The target is the thiamine biosynthesis protein ThiS from Desulfovibrionaceae.

Target sequence: MTEYTPPTITVRIQPEEQVVTMPRVKTVLQLLKKLEIRPGTALVARNGELLTPDREVLPNDELLVRKVTSSG

Starting nanobody, numbered sequentially along its chain: QVQLVESGGGSVQAGGSLRLSCAASGSTSGIRMRGWFRQAPGKEREGVAALNTRDGIEYYANSVKGRFTVSLDNAKNTVYLQMNSLKPEDTALYYCAASHSSLGDISSAEKYDYWGQGTQVTVSA

In silico complex, binder last:
Amino acid sequence: MTEYTPPTITVRIQPEEQVVTMPRVKTVLQLLKKLEIRPGTALVARNGELLTPDREVLPNDELLVRKVTSSG
Amino acid sequence: QVQLVESGGGSVQAGGSLRLSCAASGSTSGIRMRGWFRQAPGKEREGVAALNTRDGIEYYANSVKGRFTVSLDNAKNTVYLQMNSLKPEDTALYYCAASHSSLGDISSAEKYDYWGQGTQVTVSA
Repeated sequence: MTEYTPPTITVRIQPEEQVVTMPRVKTVLQLLKKLEIRPGTALVARNGELLTPDREVLPNDELLVRKVTSSG
Repeated sequence: QVQLVESGGGSVQAGGSLRLSCAASGSTSGIRMRGWFRQAPGKEREGVAALNTRDGIEYYANSVKGRFTVSLDNAKNTVYLQMNSLKPEDTALYYCAASHSSLGDISSAEKYDYWGQGTQVTVSA
């Protein structure tokens, strides 16, 4: 069996100010699911550009996830 | 029940490295998160690093990004914290912790079910 290590991504999560290292997922939606963040409750950005959930996550991406507080 | 035992603490000069170990025993099959917290005198306990044991996602406080690495040895049921480029502000009592819950962050100490006794890390200028 040939071992395969997928590329990783780095995600900074606010407001907690945490940095997450994880295997690359393909889309922003998949990223939020892996981090157990409900879509629509966080903003995701790359280099200051907001990304919609259908956008591709790139190998070695450095992304920002800003959680927003909602009333419940 | 799960028991956690830390080791590897000590004193080093700034710029040095230490590796902390946290061996787990008991009924560990349901543990989803293994992590490290620290508490300096007069400060609140803070999350340092953690690993989700099922998907391998690693979480780090921004203050330790690029300097600390969390890892797991499943065969030894032991989590490690490799600490490089240590600074005096890293001086603290370091605790390992474990949770049955999958956590989306490492800041909530109350969500961890099991705790070790703590191991002291002292970094001198």

All structures and outcomes here come from model predictions, and none has been measured.

Problem: The first variant combines H100E and I106V in the binder's CDR3. H100 has no steady target contact, while I106 rests against target Q18 and hydrogen-bonds to it through its backbone. Is predicted binding increased, decreased or unchanged?

Solution: Decreased. The variant cannot be placed on the target with confidence, so neither substitution can be singled out. The starting design stays.

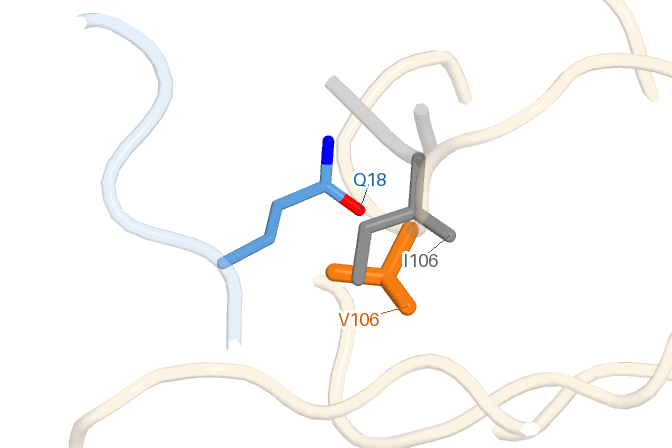
I106V beside target Q18, with the old side chain gray, the new one orange and target residues blue. In every panel, a dashed line is a polar contact in that particular model; a bond that most other predictions lack is treated as absent in the text.

Problem: Binder I57, in CDR2, nestles against target M22, K34 and L35, and S102 hydrogen-bonds to target E36. Would I57W with S102Y hurt the binder's predicted grip?

Solution: Yes, it would weaken it, and no reliable binding position emerges. Both replacements are bulky aromatics, so crowding is a plausible cause. Neither is kept.

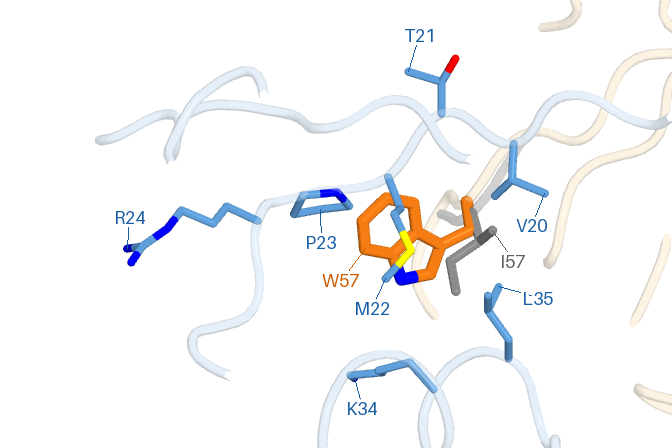
I57W laid onto the earlier design's pose, near target M22, K34 and L35.

Problem: Binder G104 makes no lasting contact, and I106 lies against target Q18. Would you expect G104D with I106L to loosen the hold?

Solution: Yes, the predicted hold loosens, and the arrangement of the complex is uncertain. Aspartate may be unwelcome near target E36, or leucine may fit Q18 poorly. The starting design remains the best so far.

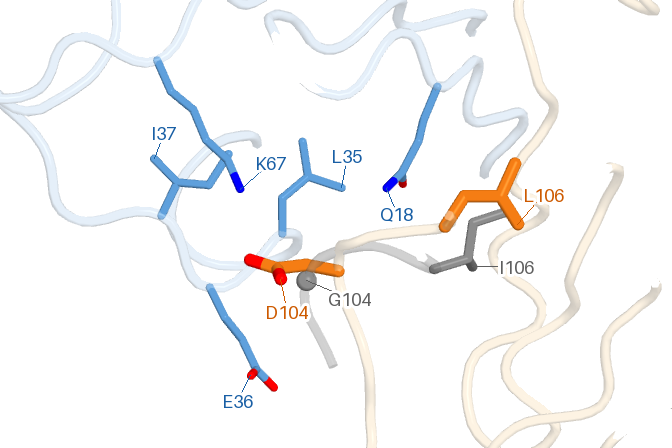
G104D and I106L with target Q18, E36 and K67.

Problem: Binder E58, in CDR2, pairs backbone to backbone with target T21, and I106 contacts target Q18. If the E58S and I106S variant were made, would it lose grip?

Solution: Yes, its grip is predicted to loosen, with no dependable model of the complex. Serine can make the same backbone bonds, but offers less surface for packing, which may matter. Both substitutions are dropped.

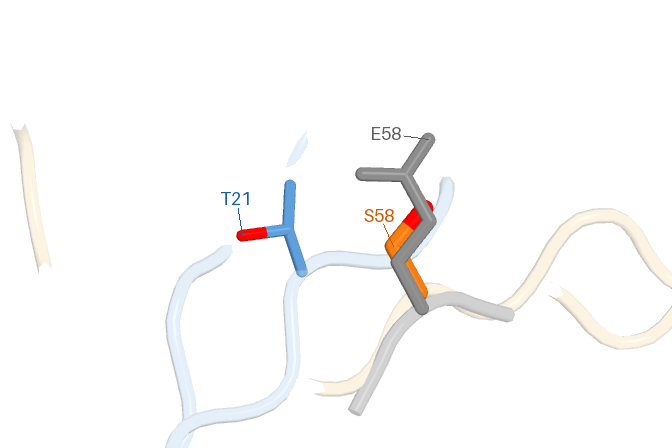
E58S beside target T21.

Problem: In CDR2, D55 only grazes target K34, and Y59 sits against target V20. Classify the predicted effect of D55E with Y59F on binding as increased, decreased or unchanged.

Solution: Increased, by a large margin. E55 lies against target K34 and forms a salt bridge with it, while F59 keeps the V20 contact. Glutamate's extra methylene probably brings the charge within reach of the lysine, although the pair is not tested separately. This becomes the best design so far.

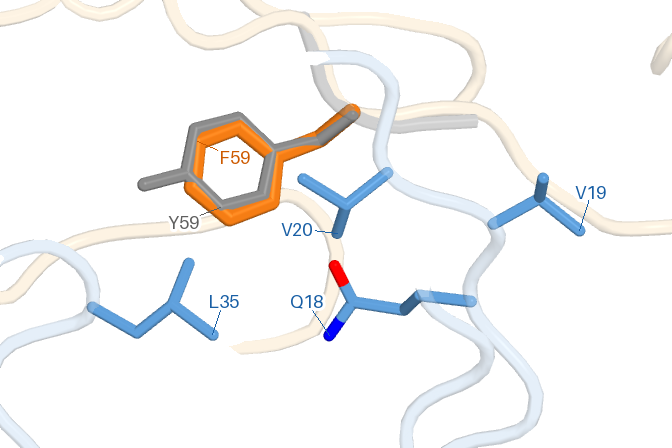
Y59F with target Q18, V19, V20 and L35.

Problem: Binder E55 bridges to target K34, G56 skims target T21 to P23, E58 pairs with T21, and F59 covers V20. Would E55S, G56W, E58H and F59L together hurt the grip?

Solution: Yes, predicted binding weakens. S55 gives up the salt bridge, and W56 adds no firm contact, while H58 and L59 keep their predecessors' partners. Binder I106 regains a backbone bond to target Q18, but other CDR3 contacts with Q18 and E36 disappear. The missing bridge is a likely contributor, and the variant is set aside.

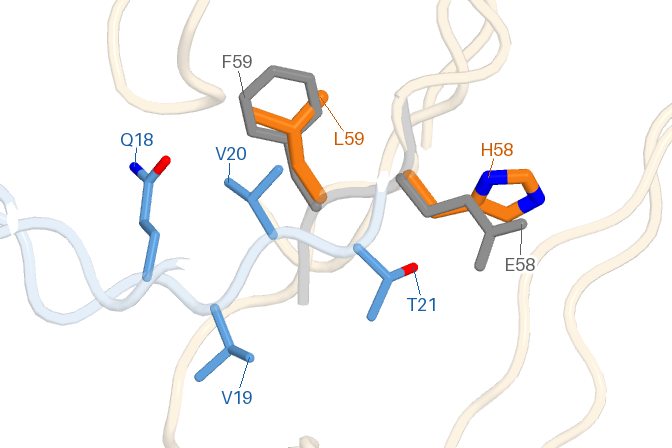
E58H and F59L along target Q18 to T21.

Problem: Binder I31 in CDR1, T53 in CDR2 and G104 in CDR3 lack steady contacts, while F59 lies on target V20. Would you expect I31V, T53V, F59Y and G104T to loosen the hold?

Solution: No, they are predicted to tighten it. T104 now leans on target E36, Y59 retains V20, and both valines stay clear of the target. Binder D105 shifts its packing from target Q18 to E16, and L103 loses its packing against E36. Threonine may supply surface that glycine lacked. The return to tyrosine also suggests that the earlier gain owed more to E55 than to F59. All four substitutions carry forward.

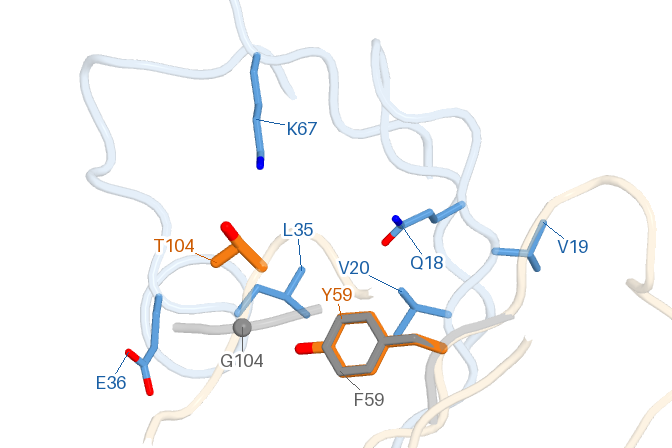
F59Y and G104T with target V20, L35 and E36.

Problem: Binder D105 hydrogen-bonds to target Q18 but presses against the like-charged target E16. I106 rests on Q18. If the D105N and I106V variant were made, would it lose grip?

Solution: No, its predicted grip tightens. N105 keeps both contacts without the negative charge, so relief of repulsion is a likely reason. V106 only brushes Q18. Binder S107 gains a hydrogen bond to Q18 and T104 gains one to the backbone of target E36, while S102 loses its bond to E36. This is now the best design so far, which shows that the first variant did not rule out V106.

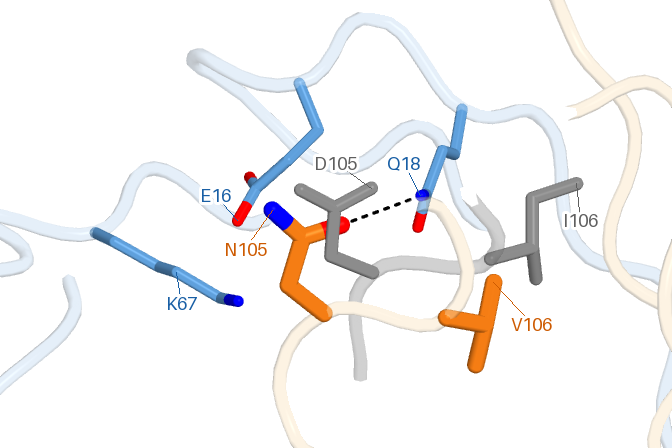
D105N and I106V with target E16, Q18 and K67.

Problem: Binder I57 touches target M22, K34 and L35, and S102 lies against target E36. T104 hydrogen-bonds with target E36 and K67, and N105 contacts target E16 and Q18. How would you classify predicted binding after I57V, S102R, T104V and N105V?

Solution: Sharply decreased, with no trustworthy placement on the target. Valines at 104 and 105 cannot form side-chain hydrogen bonds, and arginine is much larger than serine, so several causes are possible. Nothing is retained.

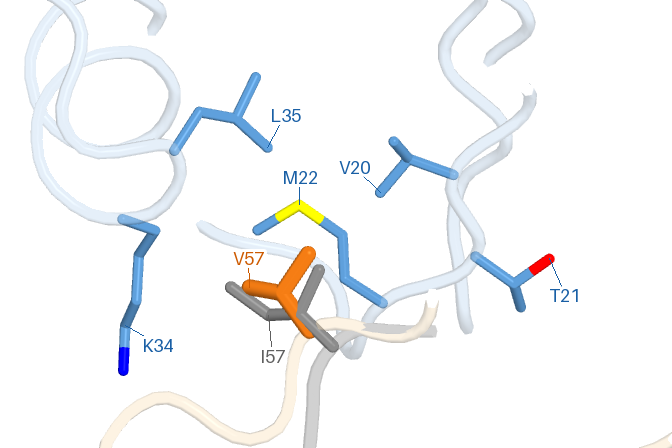
I57V with target M22, K34 and L35.

Problem: In CDR3, S101 has no steady partner, and L103 just brushes target L35 and E36. Would S101R with L103V hurt the grip?

Solution: No, it is predicted to improve, though neither new residue contacts the target steadily. Binder E58 gains packing on target T21, S102 trades packing for a hydrogen bond to target E36, and T104 bonds through its backbone to target Q18. The T104 bond to the E36 backbone and the Y59 contact with target L35 are lost. The effect may be indirect, through loop shape or added positive charge. Both substitutions join the best design so far.

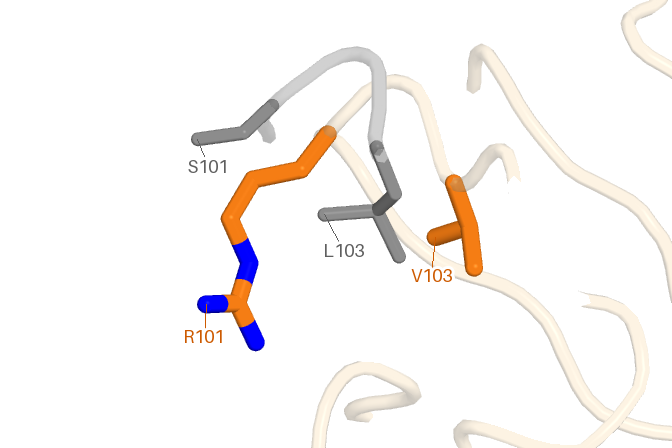
L103V and S101R, with no target residue near enough to draw.

Problem: Binder E58 both pairs with and rests against target T21, and Y59 covers target V20. Would you expect E58D with Y59R to loosen the hold?

Solution: Yes, it loosens in the prediction. D58 keeps the backbone bond but loses the packing. R59 still meets V20, though a charged chain probably suits that nonpolar residue less well than a ring. Packing also fades between binder E55 and target K34, and between V106 and target Q18. The variant is discarded.

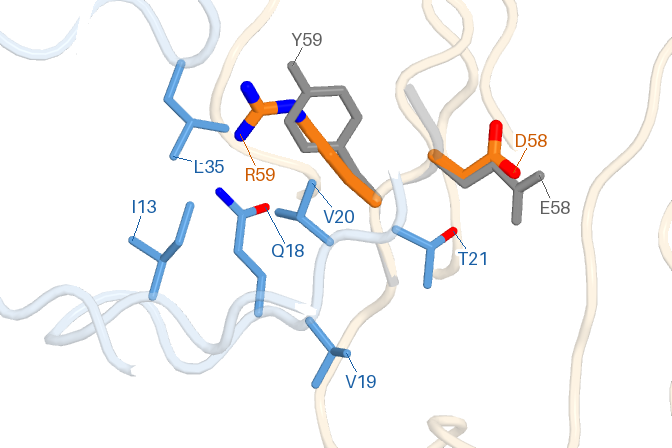
Y59R and E58D with target V19, V20 and T21.

Problem: Binder E58 and Y59 hold target T21 and V20, S102 bonds to target E36, and N105 grazes target E16 and Q18. If E58T, Y59A, S102Y and N105Q were made, would the binder lose grip?

Solution: Yes, its predicted grip loosens greatly, and its position becomes uncertain. Alanine removes the ring covering V20, and tyrosine may again crowd position 102, but the blame cannot be divided. The best design so far stands.

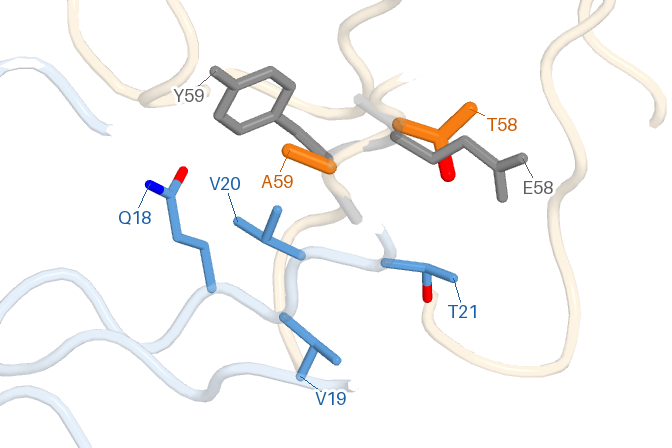
E58T and Y59A along target Q18 to T21.

Problem: Binder G56 lies lightly along target T21, M22 and P23, and S102 bonds to target E36. Is predicted binding increased, decreased or unchanged by G56P with S102N?

Solution: Decreased. P56 settles against P23, and N102 both bonds to and rests on E36, yet binder E58 loses its packing on target T21. Binder K65 also leaves the like-charged target R12. These contacts do not explain the decline, though proline may strain the CDR2 turn. Neither substitution is kept.

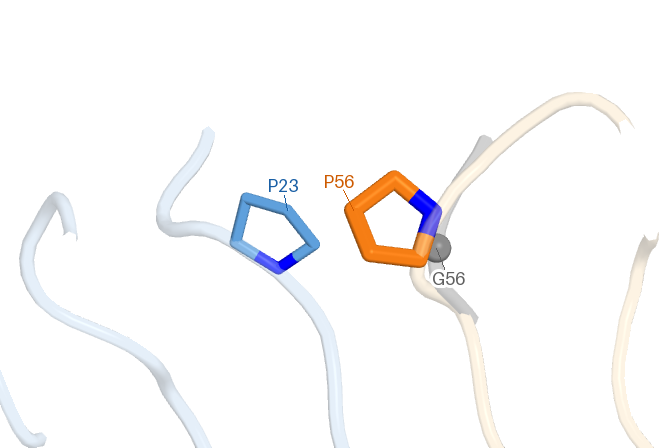
G56P beside target P23.

Problem: Binder E58 and Y59 contact target T21 and V20, and S102 bonds to target E36. T104 leans on E36 and bonds through its backbone to target Q18. Would E58L, Y59G, S102N and T104R hurt the grip?

Solution: Yes, predicted binding weakens severely, and no convincing complex forms. Glycine leaves nothing to cover V20, and arginine may be too long for position 104. The variant is dropped.

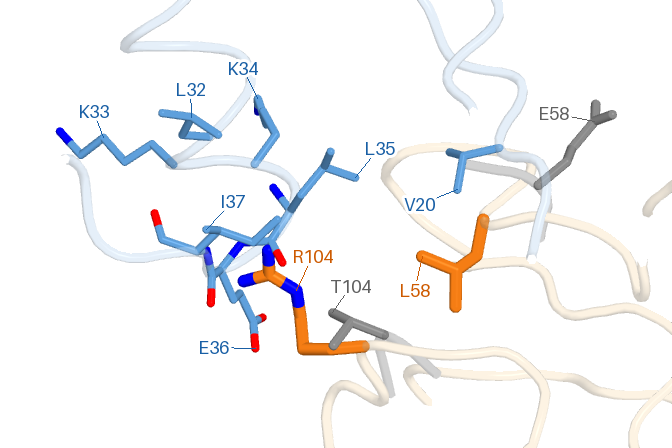
T104R and E58L laid onto the earlier design's pose, near target V20, L35 and E36.

Problem: Binder T104 and V106 each make a backbone bond to target Q18, with their side chains against target E36 and Q18 respectively. Would you expect T104G with V106I to loosen the hold?

Solution: Yes, the modelled hold loosens. I106 reproduces the valine's contacts, but G104 only skims target I13, Q18 and L35. Binder S102 trades its E36 bond for packing, and E58 loses its packing on target T21. Losing threonine is the likelier cause, so T104 looks useful. Both original residues of the best design so far stay.

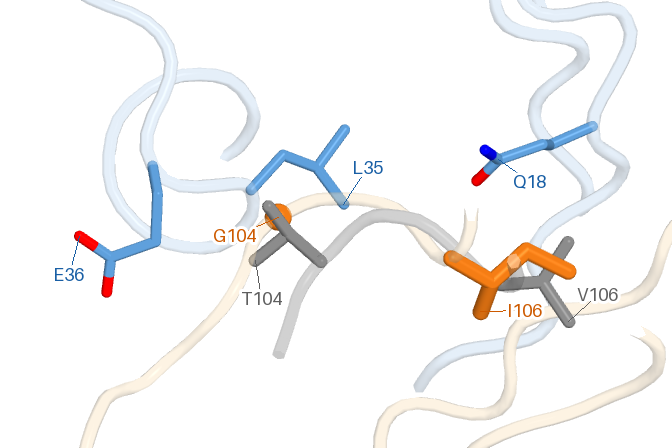
T104G and V106I with target Q18, L35 and E36.

Problem: Binder I57 now rests on target M22, and N105 lightly touches target E16 and Q18. If the I57V and N105Q variant were made, would it lose grip?

Solution: Yes, it is predicted to. V57 still meets M22, and Q105 gains packing and a hydrogen bond with E16, so the contacts alone do not account for the loss. Valine may bury less of the methionine. The variant is not adopted.

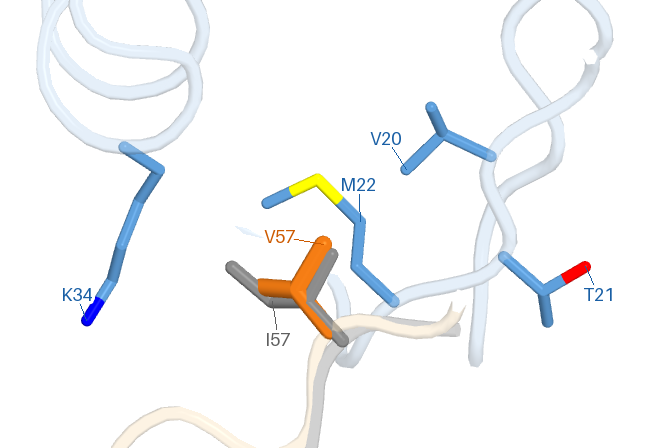
I57V with target V20, T21, M22 and K34.

Problem: Binder T104 contacts target E36 and Q18, and V106 both lies on and bonds to Q18. Classify the predicted effect of T104K with V106S.

Solution: A large decrease. K104 touches E36 without forming a salt bridge and lacks the backbone bond to Q18. S106 hydrogen-bonds to Q18 but no longer packs there, and binder E58 loses its packing on target T21. Compact, branched side chains seem to seat this loop better. Neither substitution survives.

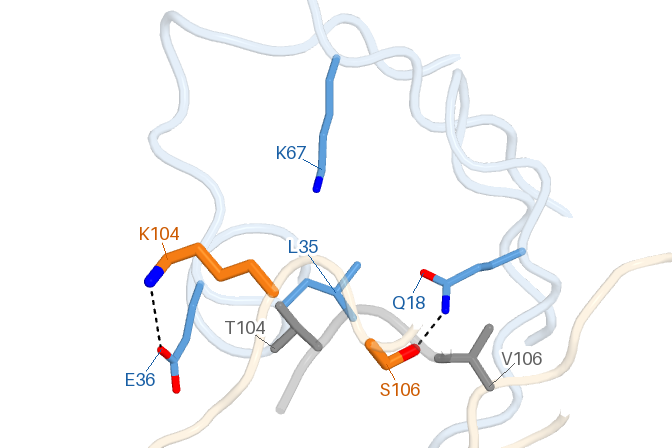
T104K and V106S with target Q18, E36 and K67.

Problem: Binder E58 pairs with and rests on target T21, while T104 spans target Q18 and E36. Would E58Y with T104S hurt the grip?

Solution: Yes, predicted binding weakens. Y58 keeps only the backbone bond, and S104 keeps only the E36 contact. Binder S102 loses its bond to E36, and K65 moves away from target R12. Threonine's methyl group may help position the loop, though Y58 could share the blame. The variant is set aside.

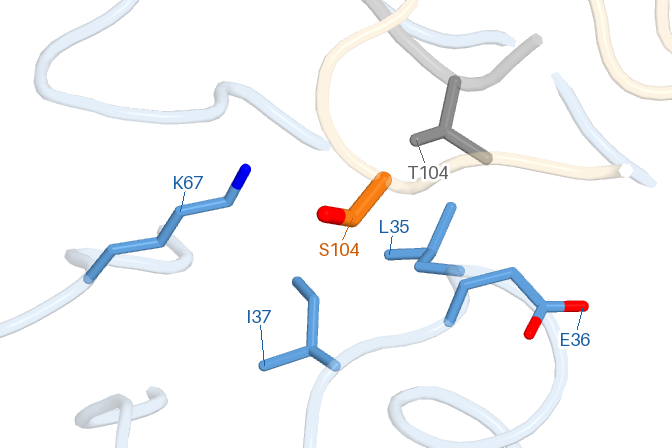
T104S with target L35, E36, I37 and K67.

The best design overall is the one completed by S101R and L103V. It also carries I31V, T53V, D55E, G104T, D105N and I106V, and is predicted to bind far better than the start, with a confidently modelled interface.

Final sequence: QVQLVESGGGSVQAGGSLRLSCAASGSTSGVRMRGWFRQAPGKEREGVAALNVREGIEYYANSVKGRFTVSLDNAKNTVYLQMNSLKPEDTALYYCAASHRSVTNVSSAEKYDYWGQGTQVTVSA

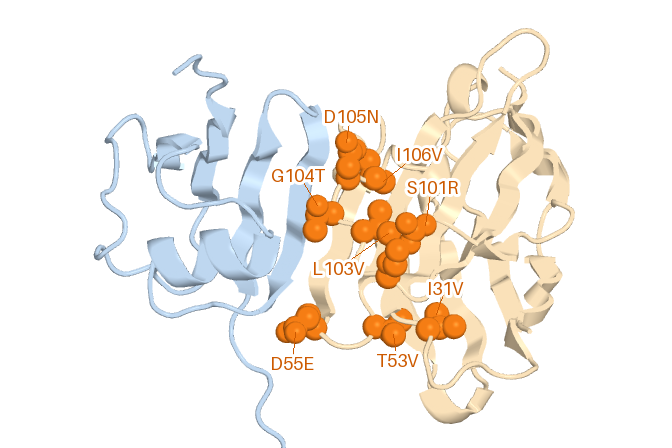
The final complex, with the target pale blue, the binder pale orange and the changed side chains as orange spheres.

The predictions favor a binder that pairs with the target's strand, with the backbones of binder E58, Y60 and N62 meeting target T21, V19 and E17. Around that pairing, they favor isoleucine at 57 against target M22, glutamate at 58 against T21, an aromatic ring at 59 over V20, and a glutamate at 55 long enough to reach K34.

In CDR3, they favor a small hydrogen-bonding serine at 102 for target E36, threonine at 104 between E36 and Q18, neutral asparagine at 105 near E16, and valine at 106 against Q18. They disfavor negative charge beside target E16, bulky residues at binder 102 and 104, serine at 106, and loss of the ring at 59 or the salt bridge at 55. Because every variant combines substitutions, each of these preferences remains an inference.